User: How does an antibody grip a surface that mixes greasy leucines, exposed strand backbone, and charged side chains of both signs, when whatever suits one patch may offend its neighbour? The target is CopZ, a small copper chaperone from Bacillaceae, and the binder is an antibody Fv. H: marks the heavy chain and L: the light chain, each numbered sequentially from its first residue.

Target sequence: MITRTFSITDFHKGDEARIEEILYDVWGVRNVEVNSNLGLATVSFDEKAASWQDFTQAVADSGFEVNG
Starting VH and VL sequences: VH: EVQLQQSGAELVRAGSSVKMSCKASGYIFDLSVINWVKQRPGQGLEWIGYIVPEIGVPKYNEKFKGKTTLTVDKSSSTAYMQLRSLTSEDSAVYFCARIDVVERTSAMDYWGQGTTLTVSS VL: DISMTQGTSSLSARLGDRVTISCRASQDIENDLNWYQQKPDGTVSLLIYYADNLQSGVPSRFSGSGSGTDYSLTISTLEQEDIATYFCQQTKGLPFTFGGGTKLEIK

Here is the predicted structure of the unmutated complex.
């Protein structure tokens, strides 16, 4: 179990639910906290089931620019 | 216990630069946002900016963007703020304060003790 | 920028009084409003986050209320250790901004 954070460019309050849904759909996820005021998403996940790239790429594939 | 320990008071000449530090302990440094706040005598608080240690990318209040540089050293759990081209208007107490990214809050829940900067002509 | 106004810069009250400090935002900040206490020695601590949530370890005599543009901090029964300056802060948008502060004194 590890917890990591990445930033999302052009991330607004109206995007929070969608980004949470995208991240919760990744196998191995345990918890997601998104904060559009900071432009950040924080994910706790099972590192045996998923890599960090699985989470950042899922958000990027949905049309957001990510950094982390 | 969470602590933010700031570097000691500074007396510096106008036109020079200064770099102050904020050392974190008692929590996982990378799971935070480190903010910097300015307080001039008799004035309120001004937000300078923040830096996310895991990513290393700062965000600045536009008012301070040309004045300040925020950095981190993850290996020592220390955040730094450099102020350049100092004037008397930079004389203030500077605080660091964290936001905990695992708590889904934008509140600064722990503050350093402050670093007093005095700029002399 | 979202400006934050505390209508009273200085306030005197007696021990045991109920004290209310107000804070107004220049636009709807959707409860993204925090309250901080700065003791006379300069120490700053969080009291209230997201308008009405009490920070862990803060005495229950402190409470927050409000919505939209109008927010308040209430001390139900003023105690000697509550001598401090109180700041509101919005985190709805960057730059984060603080109210001008309300200095609370015992008379």
């Amino acid at each position: 179990m590890i917890t990591r954070t990445f930033s999302i460019t052009d991330f607004h309050k109206g995007d929070e639910a969608r980004i949470e849904e995208i991240l919760y759909d990744v196998w191995g996820v345990r918890n997601v906290e998104v904060n559009s005021n900071l432009g950040l998403a924080t994910v706790s996940f099972d590192e045996k089931a998923a890599s960090w790239q699985d989470f950042t790429q899922a958000v990027a594939d949905s049309g957001f620019e990510v950094n982390g | 216990e969470v602590q933010l320990q700031q570097s000691g008071a500074e007396l510096v000449r106008a036109g020079s630069s200064v770099k102050m530090s904020c050392k974190a302990s008692g929590y996982i440094f990378d799971l935070s946002v480190i903010n910097w706040v300015k307080q001039r005598p008799g004035q309120g608080l001004e937000w300078i900016g923040y830096i996310v240690p895991e990513i290393g990318v700062p965000k600045y209040n536009e008012k301070f963007k040309g004045k300040t540089t925020l950095t981190v050293d993850k290996s020592s759990s220390t955040a730094y703020m450099q102020l350049r081209s100092l004037t008397s208007e930079d004389s203030a107490v500077y605080f660091c304060a964290r936001i905990d990214v695992v708590e889904r809050t934008s509140a600064m829940d722990y503050w350093g003790q402050g670093t007093t900067l005095t700029v002399s002509s | 920028d979202i400006s934050m106004t505390q209508g009273t810069s200085s306030l005197s009250a007696r021990l045991g009084d109920r004290v209310t400090i107000s804070c107004r935002a220049s636009q709807d900040i959707e409860n993204d409003l925090n309250w901080y206490q700065q003791k006379p020695d300069g120490t700053v601590s969080l009291l209230i986050y997201y308008a009405d949530n009490l920070q862990s370890g803060v005495p229950s005599r402190f409470s927050g209320s409000g919505s939209g543009t109008d927010y308040s901090l209430t001390i139900s029964t003023l105690e000697q250790e509550d001598i401090a300056t109180y700041f509101c802060q919005q985190t709805k948008g960057l730059p984060f901004t603080f109210g001008g502060g309300t200095k609370l004194e015992i008379k």

Expert: Everything here, structures and outcomes alike, is computed by a model and scored on the computer; nothing is measured, so whether any of these designs binds is unknown. Each variant is built on the running best and compared with it, and its substitutions are carried forward only if it is the better predicted binder.

User: Start with H:Val101Thr, in CDR-H3. The valine rests against the target's Thr42. What does a threonine do there?

Expert: The prediction is essentially level, so the starting design remains the running best. Thr101 hydrogen-bonds to the target's Thr5, and its backbone bonds to Thr42, but H:Arg104 loses its contact with the target's Glu33. The polar gains and the lost contacts may roughly cancel.

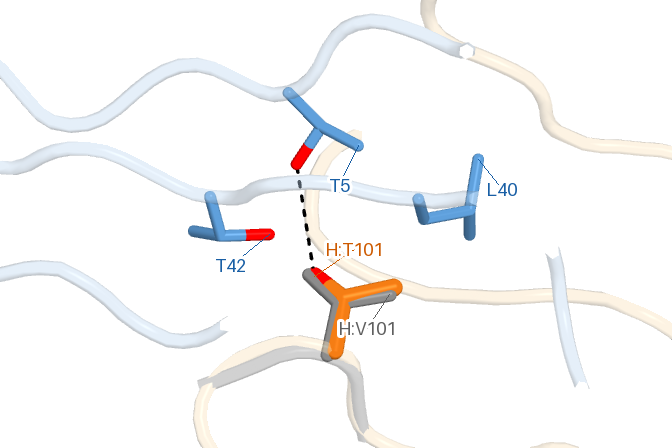
H:Val101Thr beside the target's Thr5, Leu40 and Thr42, with the old side chain in gray, the new one in orange and the target's residues in blue. Only one of the repeated predictions is pictured each time, with dashes for its possible hydrogen bonds; the text goes by what most predictions agree on, which may be fewer bonds.

User: Now a pair: H:Glu54Asp in CDR-H2 with L:Lys92Asn in CDR-L3. Glu54 forms a salt bridge with the target's Arg4, lies against Arg4 and Thr5, and hydrogen-bonds to the backbone of Thr5. Lys92 only grazes the target's Asn37. How does the pair fare?

Expert: This variant is a better predicted binder and becomes the running best. Asp54 keeps both the salt bridge and the hydrogen bond. Asn92 lightly meets the target's Lys13 and Asn37, while L:Asp32 gains a salt bridge with Lys13 and L:Glu30 settles against it. Removing a positive charge near Lys13 may help, though the pair doesn't show which substitution matters.

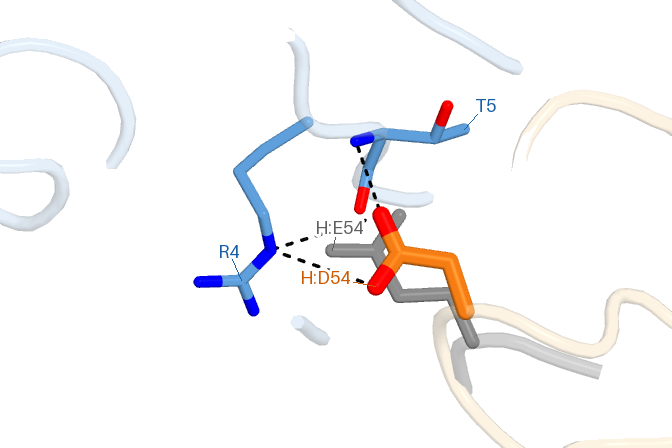
H:Glu54Asp beside the target's Arg4 and Thr5.

User: With Asp54 and Asn92 in place, consider H:Ile55Ser and H:Ser106Tyr together. Ile55, in CDR-H2, nestles against the target's Thr5, Phe6 and Ser7. Ser106, in CDR-H3, hydrogen-bonds to the target's Asn35.

Expert: The predicted loss is large, and neither substitution is kept. Ser55 retains only a slight touch on the target's Gly68. Tyr106 lies against Asn35 and Leu38, but H:Arg104 gives up its salt bridge with Glu16 for one with Glu33, and H:Thr105 loses a backbone hydrogen bond to Asn35. Loss of the isoleucine's hydrophobic contact is a likely contributor, but the two changes aren't separated.

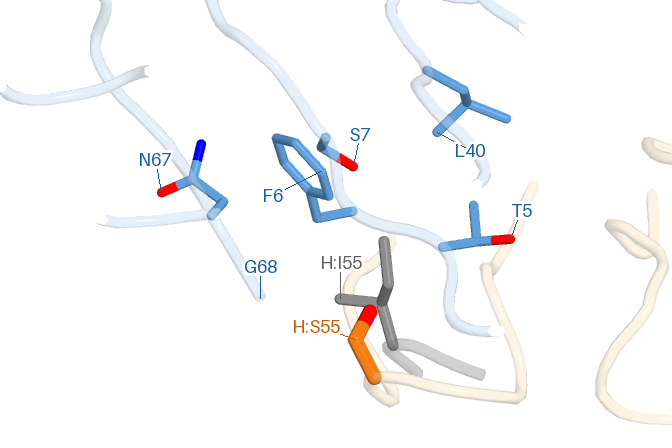
H:Ile55Ser beside the target's Thr5, Phe6, Ser7, Leu40, Asn67 and Gly68.

User: What about H:Val33Ile with H:Tyr50Phe? Val33, in CDR-H1, lightly meets the target's Leu38 and Leu40. Tyr50, in CDR-H2, covers Leu38 and also hydrogen-bonds to its backbone.

Expert: This variant is a poorer predicted binder, so the running best stands. Phe50 still covers Leu38 but has no hydroxyl to make the hydrogen bond, which may be part of the cost. Ile33 presses closer to Leu38, yet H:Ile55 loses its contacts with the target's Thr5 and Ser7. The pair alone can't assign the blame.

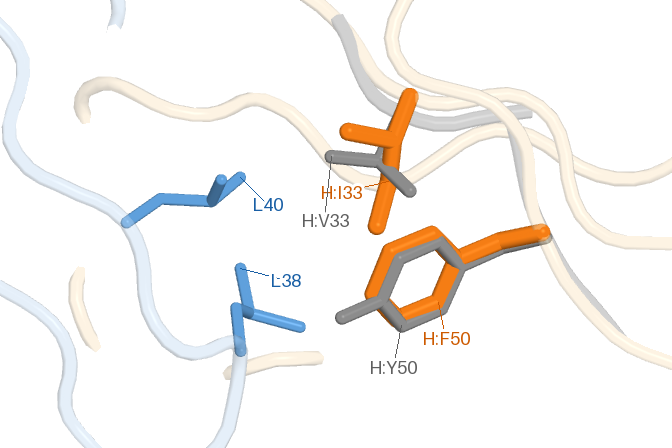
H:Val33Ile and H:Tyr50Phe beside the target's Leu38 and Leu40.

User: Take H:Asp54Tyr by itself. The aspartate holds the target's Arg4 in a salt bridge and hydrogen-bonds to the backbone of Thr5. Could an aromatic ring do the job?

Expert: It is predicted to bind far more weakly, and Asp54 stays. Tyr54 does lie against Arg4 and Thr5 and hydrogen-bonds to Arg4, but the salt bridge is gone, and H:Ile55 lets go of Thr5. The probable reason is charge: a neutral tyrosine can't balance the arginine as an acid does. New salt bridges elsewhere, from H:Arg104 to Glu20 and from L:Glu30 to Lys13, don't rescue it.

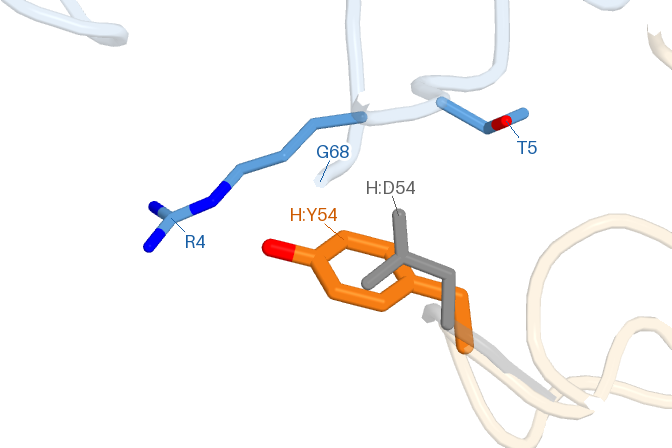
H:Asp54Tyr beside the target's Arg4, Thr5 and Gly68.

User: Next, H:Arg104Leu with L:Phe96Tyr. Arg104, in CDR-H3, pairs with the target's Glu16 and hydrogen-bonds to the backbone of Val34. Phe96, in CDR-L3, covers Leu38.

Expert: There is no clear predicted change, so neither is adopted. Leu104 lies along the target's Glu33, Val34, Asn35, Leu40 and Ala41, with a backbone hydrogen bond to Asn35. Tyr96 swaps its contact with Leu38 for a hydrogen bond to the backbone of Asn37. H:Val101 and H:Thr105 each lose a contact. The leucine's broad new contact may offset the lost salt bridge, but the pairing leaves that open.

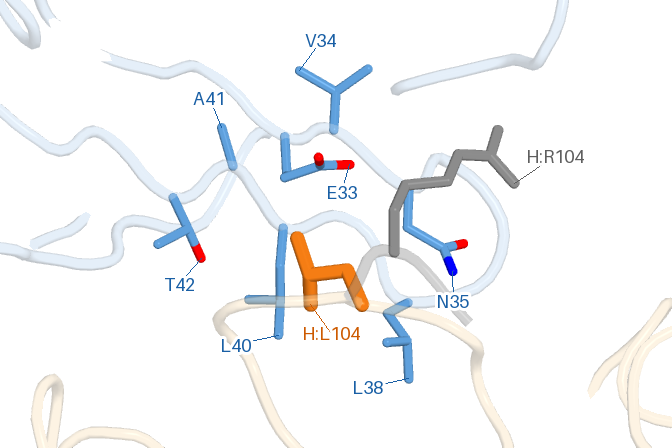
H:Arg104Leu beside the target's Glu33, Val34, Asn35, Leu38, Leu40, Ala41 and Thr42.

User: L:Asn92Asp, alone, puts an acid where the asparagine lightly touches the target's Lys13 and Asn37. Does the charge pay?

Expert: The variant ranks level with the running best, which keeps its asparagine. Asp92 does form a salt bridge with Lys13, and L:Glu30 forms one too, while H:Arg104 pairs with Glu33 but loses its hydrogen bond to the backbone of Val34. Since L:Asp32 already pairs with Lys13, another acid may simply add little.

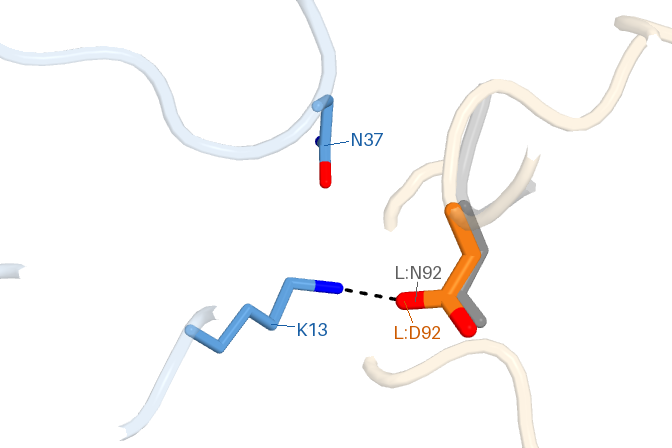
L:Asn92Asp beside the target's Lys13 and Asn37.

User: Then H:Asp54Asn together with L:Glu30Arg. Asp54 makes the Arg4 salt bridge and the hydrogen bond to the backbone of Thr5; Glu30, in CDR-L1, rests against Lys13.

Expert: The pair is predicted to bind more weakly and is dropped. Asn54 keeps the hydrogen bond to Thr5 but can't form the salt bridge, and Arg30 only brushes Lys13. Both substitutions work against the local charges, a plausible reason for the loss, though their shares are unknown. H:Arg104 gains salt bridges with the target's Glu20 and Glu33, without making up the difference.

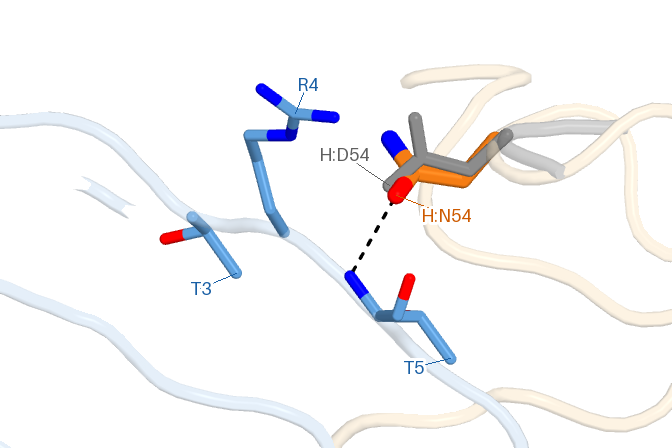
H:Asp54Asn beside the target's Thr3, Arg4 and Thr5.

User: Could we see H:Val33Ile on its own, with Tyr50 intact? The valine has only light contact with the target's Leu38 and Leu40.

Expert: Alone, it brings a large predicted loss, so Val33 remains. Ile33 sits more firmly against both leucines, but H:Ile55 loses Thr5 and Ser7, and H:Thr105 loses its backbone hydrogen bond to Asn35. The added bulk probably disturbs its neighbours. It also shows that the isoleucine is enough to hurt without Tyr50Phe.

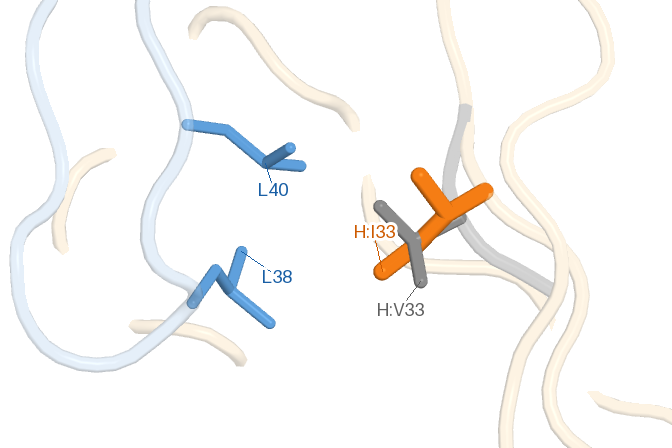
H:Val33Ile beside the target's Leu38 and Leu40.

User: Try a different shape at that position, H:Val33Leu, with L:Phe96Glu. Val33 grazes Leu38 and Leu40, and Phe96 covers Leu38.

Expert: Again the variant is a much poorer predicted binder, and the running best is unchanged. Leu33 touches the two leucines as lightly as valine did, and Glu96 keeps only a slight touch on Leu38. H:Ile55 loses Thr5 and Ser7, and H:Val101 loses Thr42. A charged side chain is a poor match for Leu38, which may explain part of the loss; the leucine's share can't be told.

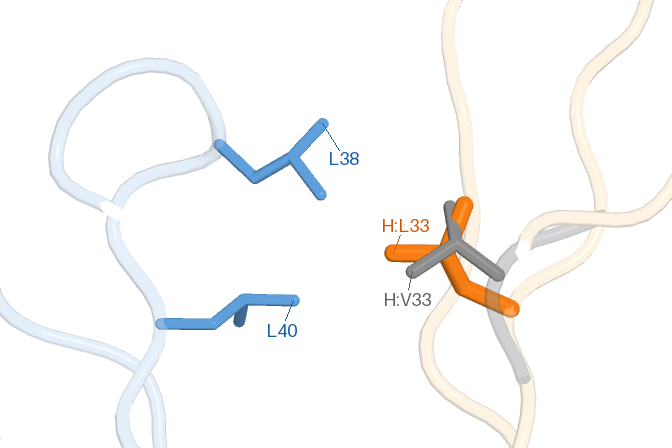
H:Val33Leu beside the target's Leu38 and Leu40.

User: What does L:Phe96Tyr do without the Arg104 change? The phenylalanine's role is to cover the target's Leu38.

Expert: By itself it is predicted to bind far more weakly, so Phe96 stays. Tyr96 hydrogen-bonds to the backbone of Asn37 but gives up the contact with Leu38, which may be the greater loss. H:Arg104 also gains a salt bridge with Glu20, to no evident benefit. The same tyrosine came out level alongside H:Arg104Leu, so its cost seems to depend on its surroundings.

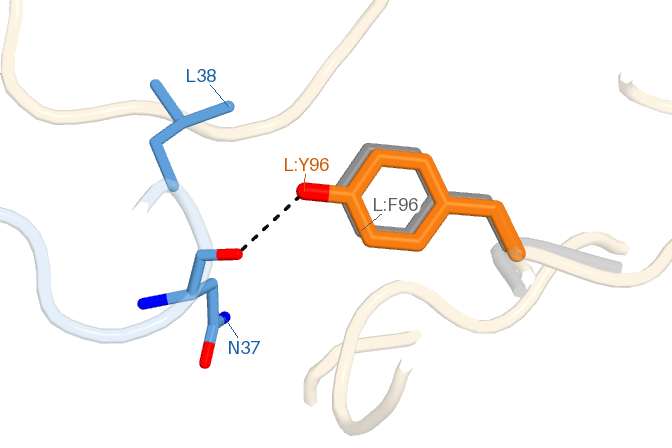
L:Phe96Tyr beside the target's Asn37 and Leu38.

User: And H:Tyr50Val alone? Tyr50 covers Leu38 and hydrogen-bonds to its backbone.

Expert: A predicted loss, so the tyrosine is retained. Val50 makes only slight contact with Leu38 and can't replace the hydrogen bond. H:Ile55 loses Thr5 and Ser7, and H:Thr105 loses its bond to Asn35, despite closer contacts from H:Val52 to Thr5 and H:Asp54 to Arg4. The likeliest reason is that valine lacks both the ring and the hydroxyl.

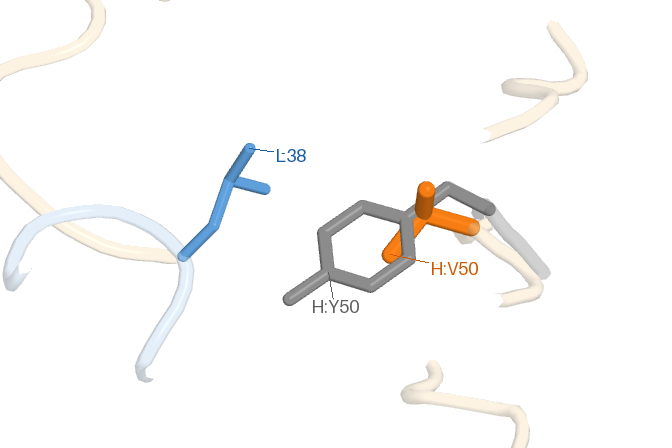
H:Tyr50Val beside the target's Leu38.

User: Look at H:Val102Thr, in CDR-H3. The valine just grazes the target's Glu33.

Expert: This one is predicted to bind more tightly and becomes the running best. Thr102 lightly touches both Glu33 and Thr42. H:Arg104 adds a salt bridge with Glu20 but loses its hydrogen bond to the backbone of Val34. These contacts don't plainly explain the gain; a polar side chain may simply suit these polar neighbours better.

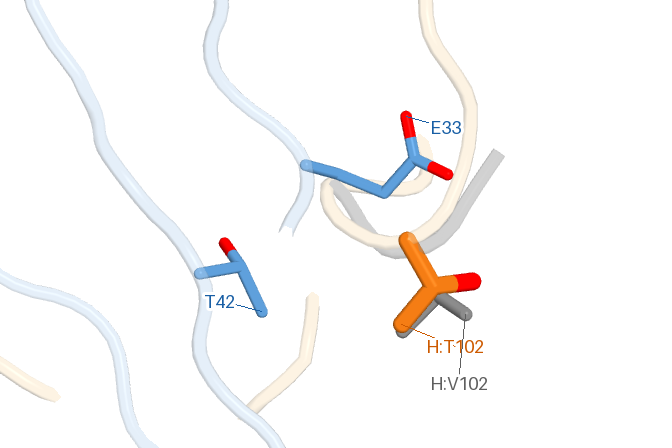
H:Val102Thr beside the target's Glu33 and Thr42.

User: With Thr102 now carried forward, take H:Val33Met and H:Val101His. Val33 lightly touches Leu38 and Leu40; Val101 lies against Thr42 and makes a backbone hydrogen bond to it.

Expert: The variant falls far behind the running best in predicted binding, and both valines stay. Met33 reaches Leu38, and His101 hydrogen-bonds to Thr5 while touching Leu40. But H:Tyr50 and H:Ile99 both lose their contact with Leu38, and L:Glu30 leaves Lys13. The larger side chains may crowd out good contacts, though which one is responsible isn't shown.

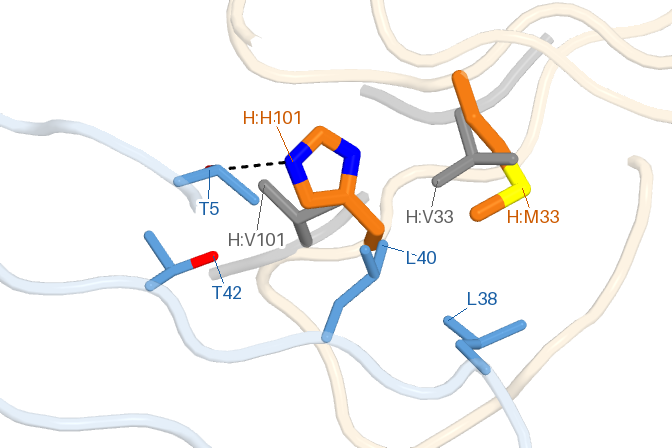
H:Val101His and H:Val33Met beside the target's Thr5, Leu38, Leu40 and Thr42.

User: How about going back to the longer acid, H:Asp54Glu, with H:Glu103Thr? Asp54 holds Arg4 and the backbone of Thr5; Glu103, in CDR-H3, has a marginal contact with Glu33.

Expert: Predicted binding is about the same, so nothing is carried forward. Glu54 keeps the salt bridge and hydrogen bond and adds contact with Arg4 and Thr5, while H:Ile55 loses Thr5. Thr103 touches Glu33 no more than before. Either acid can apparently answer Arg4's charge, though an opposing effect from Thr103 can't be excluded.

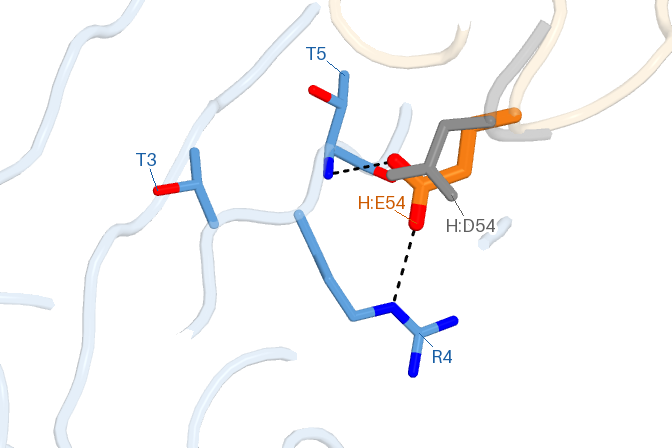
H:Asp54Glu beside the target's Thr3, Arg4 and Thr5.

User: Consider H:Tyr50Ile with L:Asn92His. Tyr50 has its contact and hydrogen bond at Leu38; Asn92 lightly touches Lys13 and Asn37.

Expert: This is a poorer predicted binder, and the running best holds. Ile50 only skims Leu38, and His92 touches Asn37 but not Lys13, which L:Glu30 also leaves. H:Lys59 now hydrogen-bonds to the backbone of Leu38, yet that doesn't restore the balance. Losing tyrosine's ring and hydroxyl probably matters, as with valine, but the histidine may contribute.

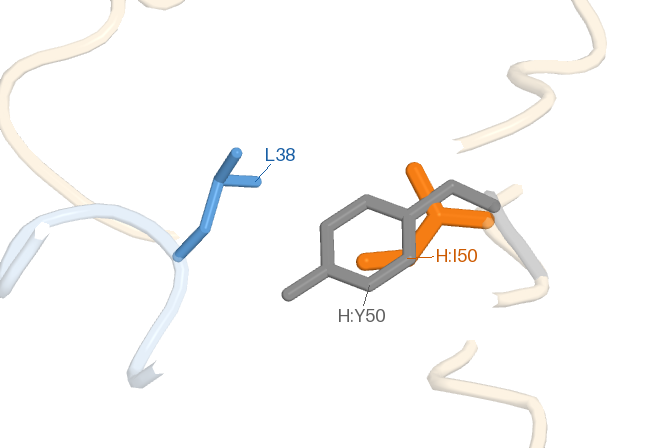
H:Tyr50Ile beside the target's Leu38.

User: H:Ser106Leu and L:Asn92Ser, then. Ser106 hydrogen-bonds to the target's Asn35, and Asn92 has its light contacts with Lys13 and Asn37.

Expert: A large predicted loss; both original residues stay. Leu106 lies against Asn35, Asn37 and Leu38, but it can't hydrogen-bond through its side chain, a likely handicap beside two asparagines. Ser92 just touches Asn37. H:Ile99 loses Leu38, H:Ile55 loses Thr5, and L:Glu30 loses Lys13. The pair leaves the individual costs unresolved.

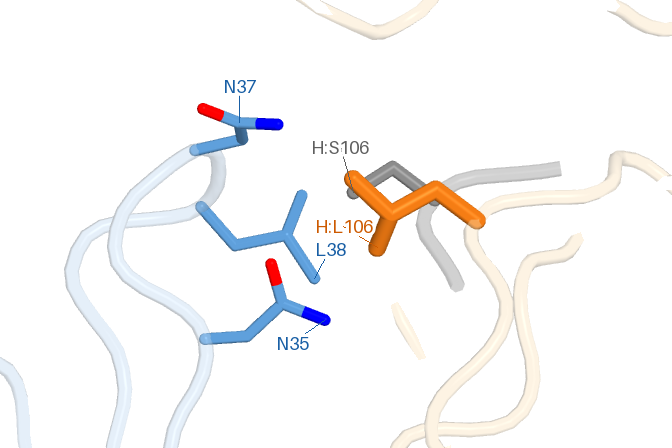
H:Ser106Leu beside the target's Asn35, Asn37 and Leu38.

User: And H:Glu103Ile with L:Leu94Tyr? Glu103 has that marginal contact with Glu33, and Leu94, in CDR-L3, has no lasting contact with the target.

Expert: The pair is a better predicted binder and becomes the running best. Tyr94 hydrogen-bonds to the backbone of Asn37 and Leu38, a probable source of the gain. Ile103 touches Glu33 as slightly as before. H:Arg104 gains a backbone hydrogen bond to Glu33 but loses its salt bridge with Glu20. The two substitutions aren't tested apart.

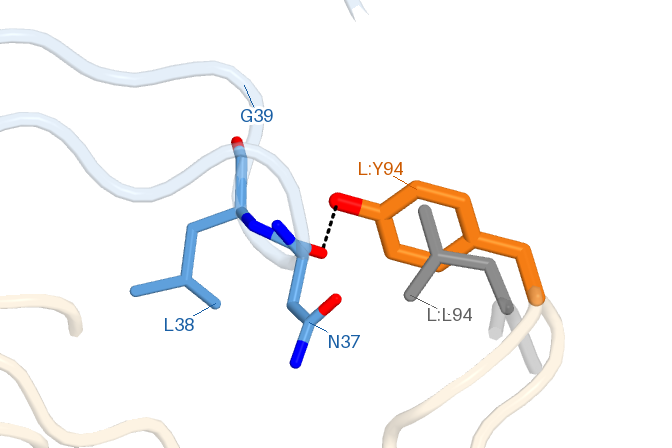
L:Leu94Tyr beside the target's Asn37, Leu38 and Gly39.

User: Where does that leave the design?

Expert: That variant is the overall best. It carries H:Glu54Asp, H:Val102Thr, H:Glu103Ile, L:Lys92Asn and L:Leu94Tyr, and is predicted to bind far more tightly than the start.

Final VH and VL sequences: VH: EVQLQQSGAELVRAGSSVKMSCKASGYIFDLSVINWVKQRPGQGLEWIGYIVPDIGVPKYNEKFKGKTTLTVDKSSSTAYMQLRSLTSEDSAVYFCARIDVTIRTSAMDYWGQGTTLTVSS VL: DISMTQGTSSLSARLGDRVTISCRASQDIENDLNWYQQKPDGTVSLLIYYADNLQSGVPSRFSGSGSGTDYSLTISTLEQEDIATYFCQQTNGYPFTFGGGTKLEIK

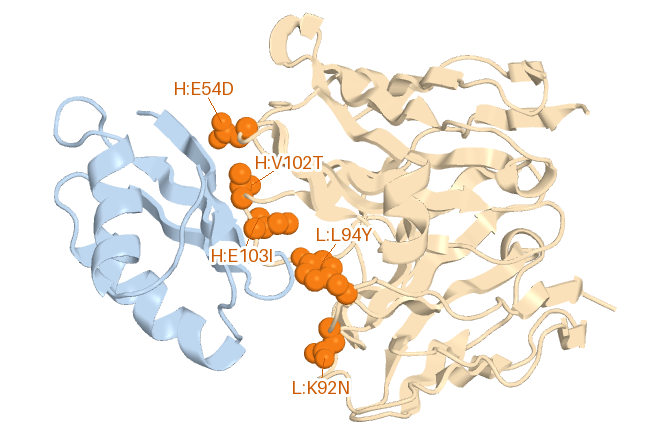
The whole final complex, with the target in pale blue, the binder in pale orange and the side chains that differ from the start as orange spheres.

User: So what does this target want from a binder?

Expert: At its centre, the predictions favor an aromatic cover for the target's Leu38. H:Tyr50 supplies both a ring and a hydrogen bond to the backbone, and every replacement tried there ranks lower, though only valine is tested alone. L:Phe96 suits the same leucine: tyrosine alone costs a lot, and glutamate fares badly in a pair. Nearby, L:Tyr94 adds hydrogen bonds to the backbone of Asn37 and Leu38.

At Arg4, position H:54 needs an acid. Aspartate and glutamate both keep the salt bridge, tyrosine fails clearly, and asparagine loses in a pair. Lys13 likewise favors acidic neighbours, L:Asp32 and L:Glu30, but a further acid at L:92 brings no clear gain.

H:Val33 should stay small: isoleucine alone is costly, and leucine and methionine also do badly, each in a pair. H:Ile55 is best left hydrophobic against Thr5, Phe6 and Ser7, and H:Ser106 polar beside Asn35, although both lessons rest on paired changes. At H:102, threonine is favored over valine for reasons the contacts leave unclear. H:Arg104 pairs with the target's acids, but its leucine variant ranks level, so the arginine may not be essential.

What to avoid is bulk at H:33, lost charge at H:54, and trading the cover over Leu38 for a lone new hydrogen bond. A new contact is worth little if it loosens the ones around it.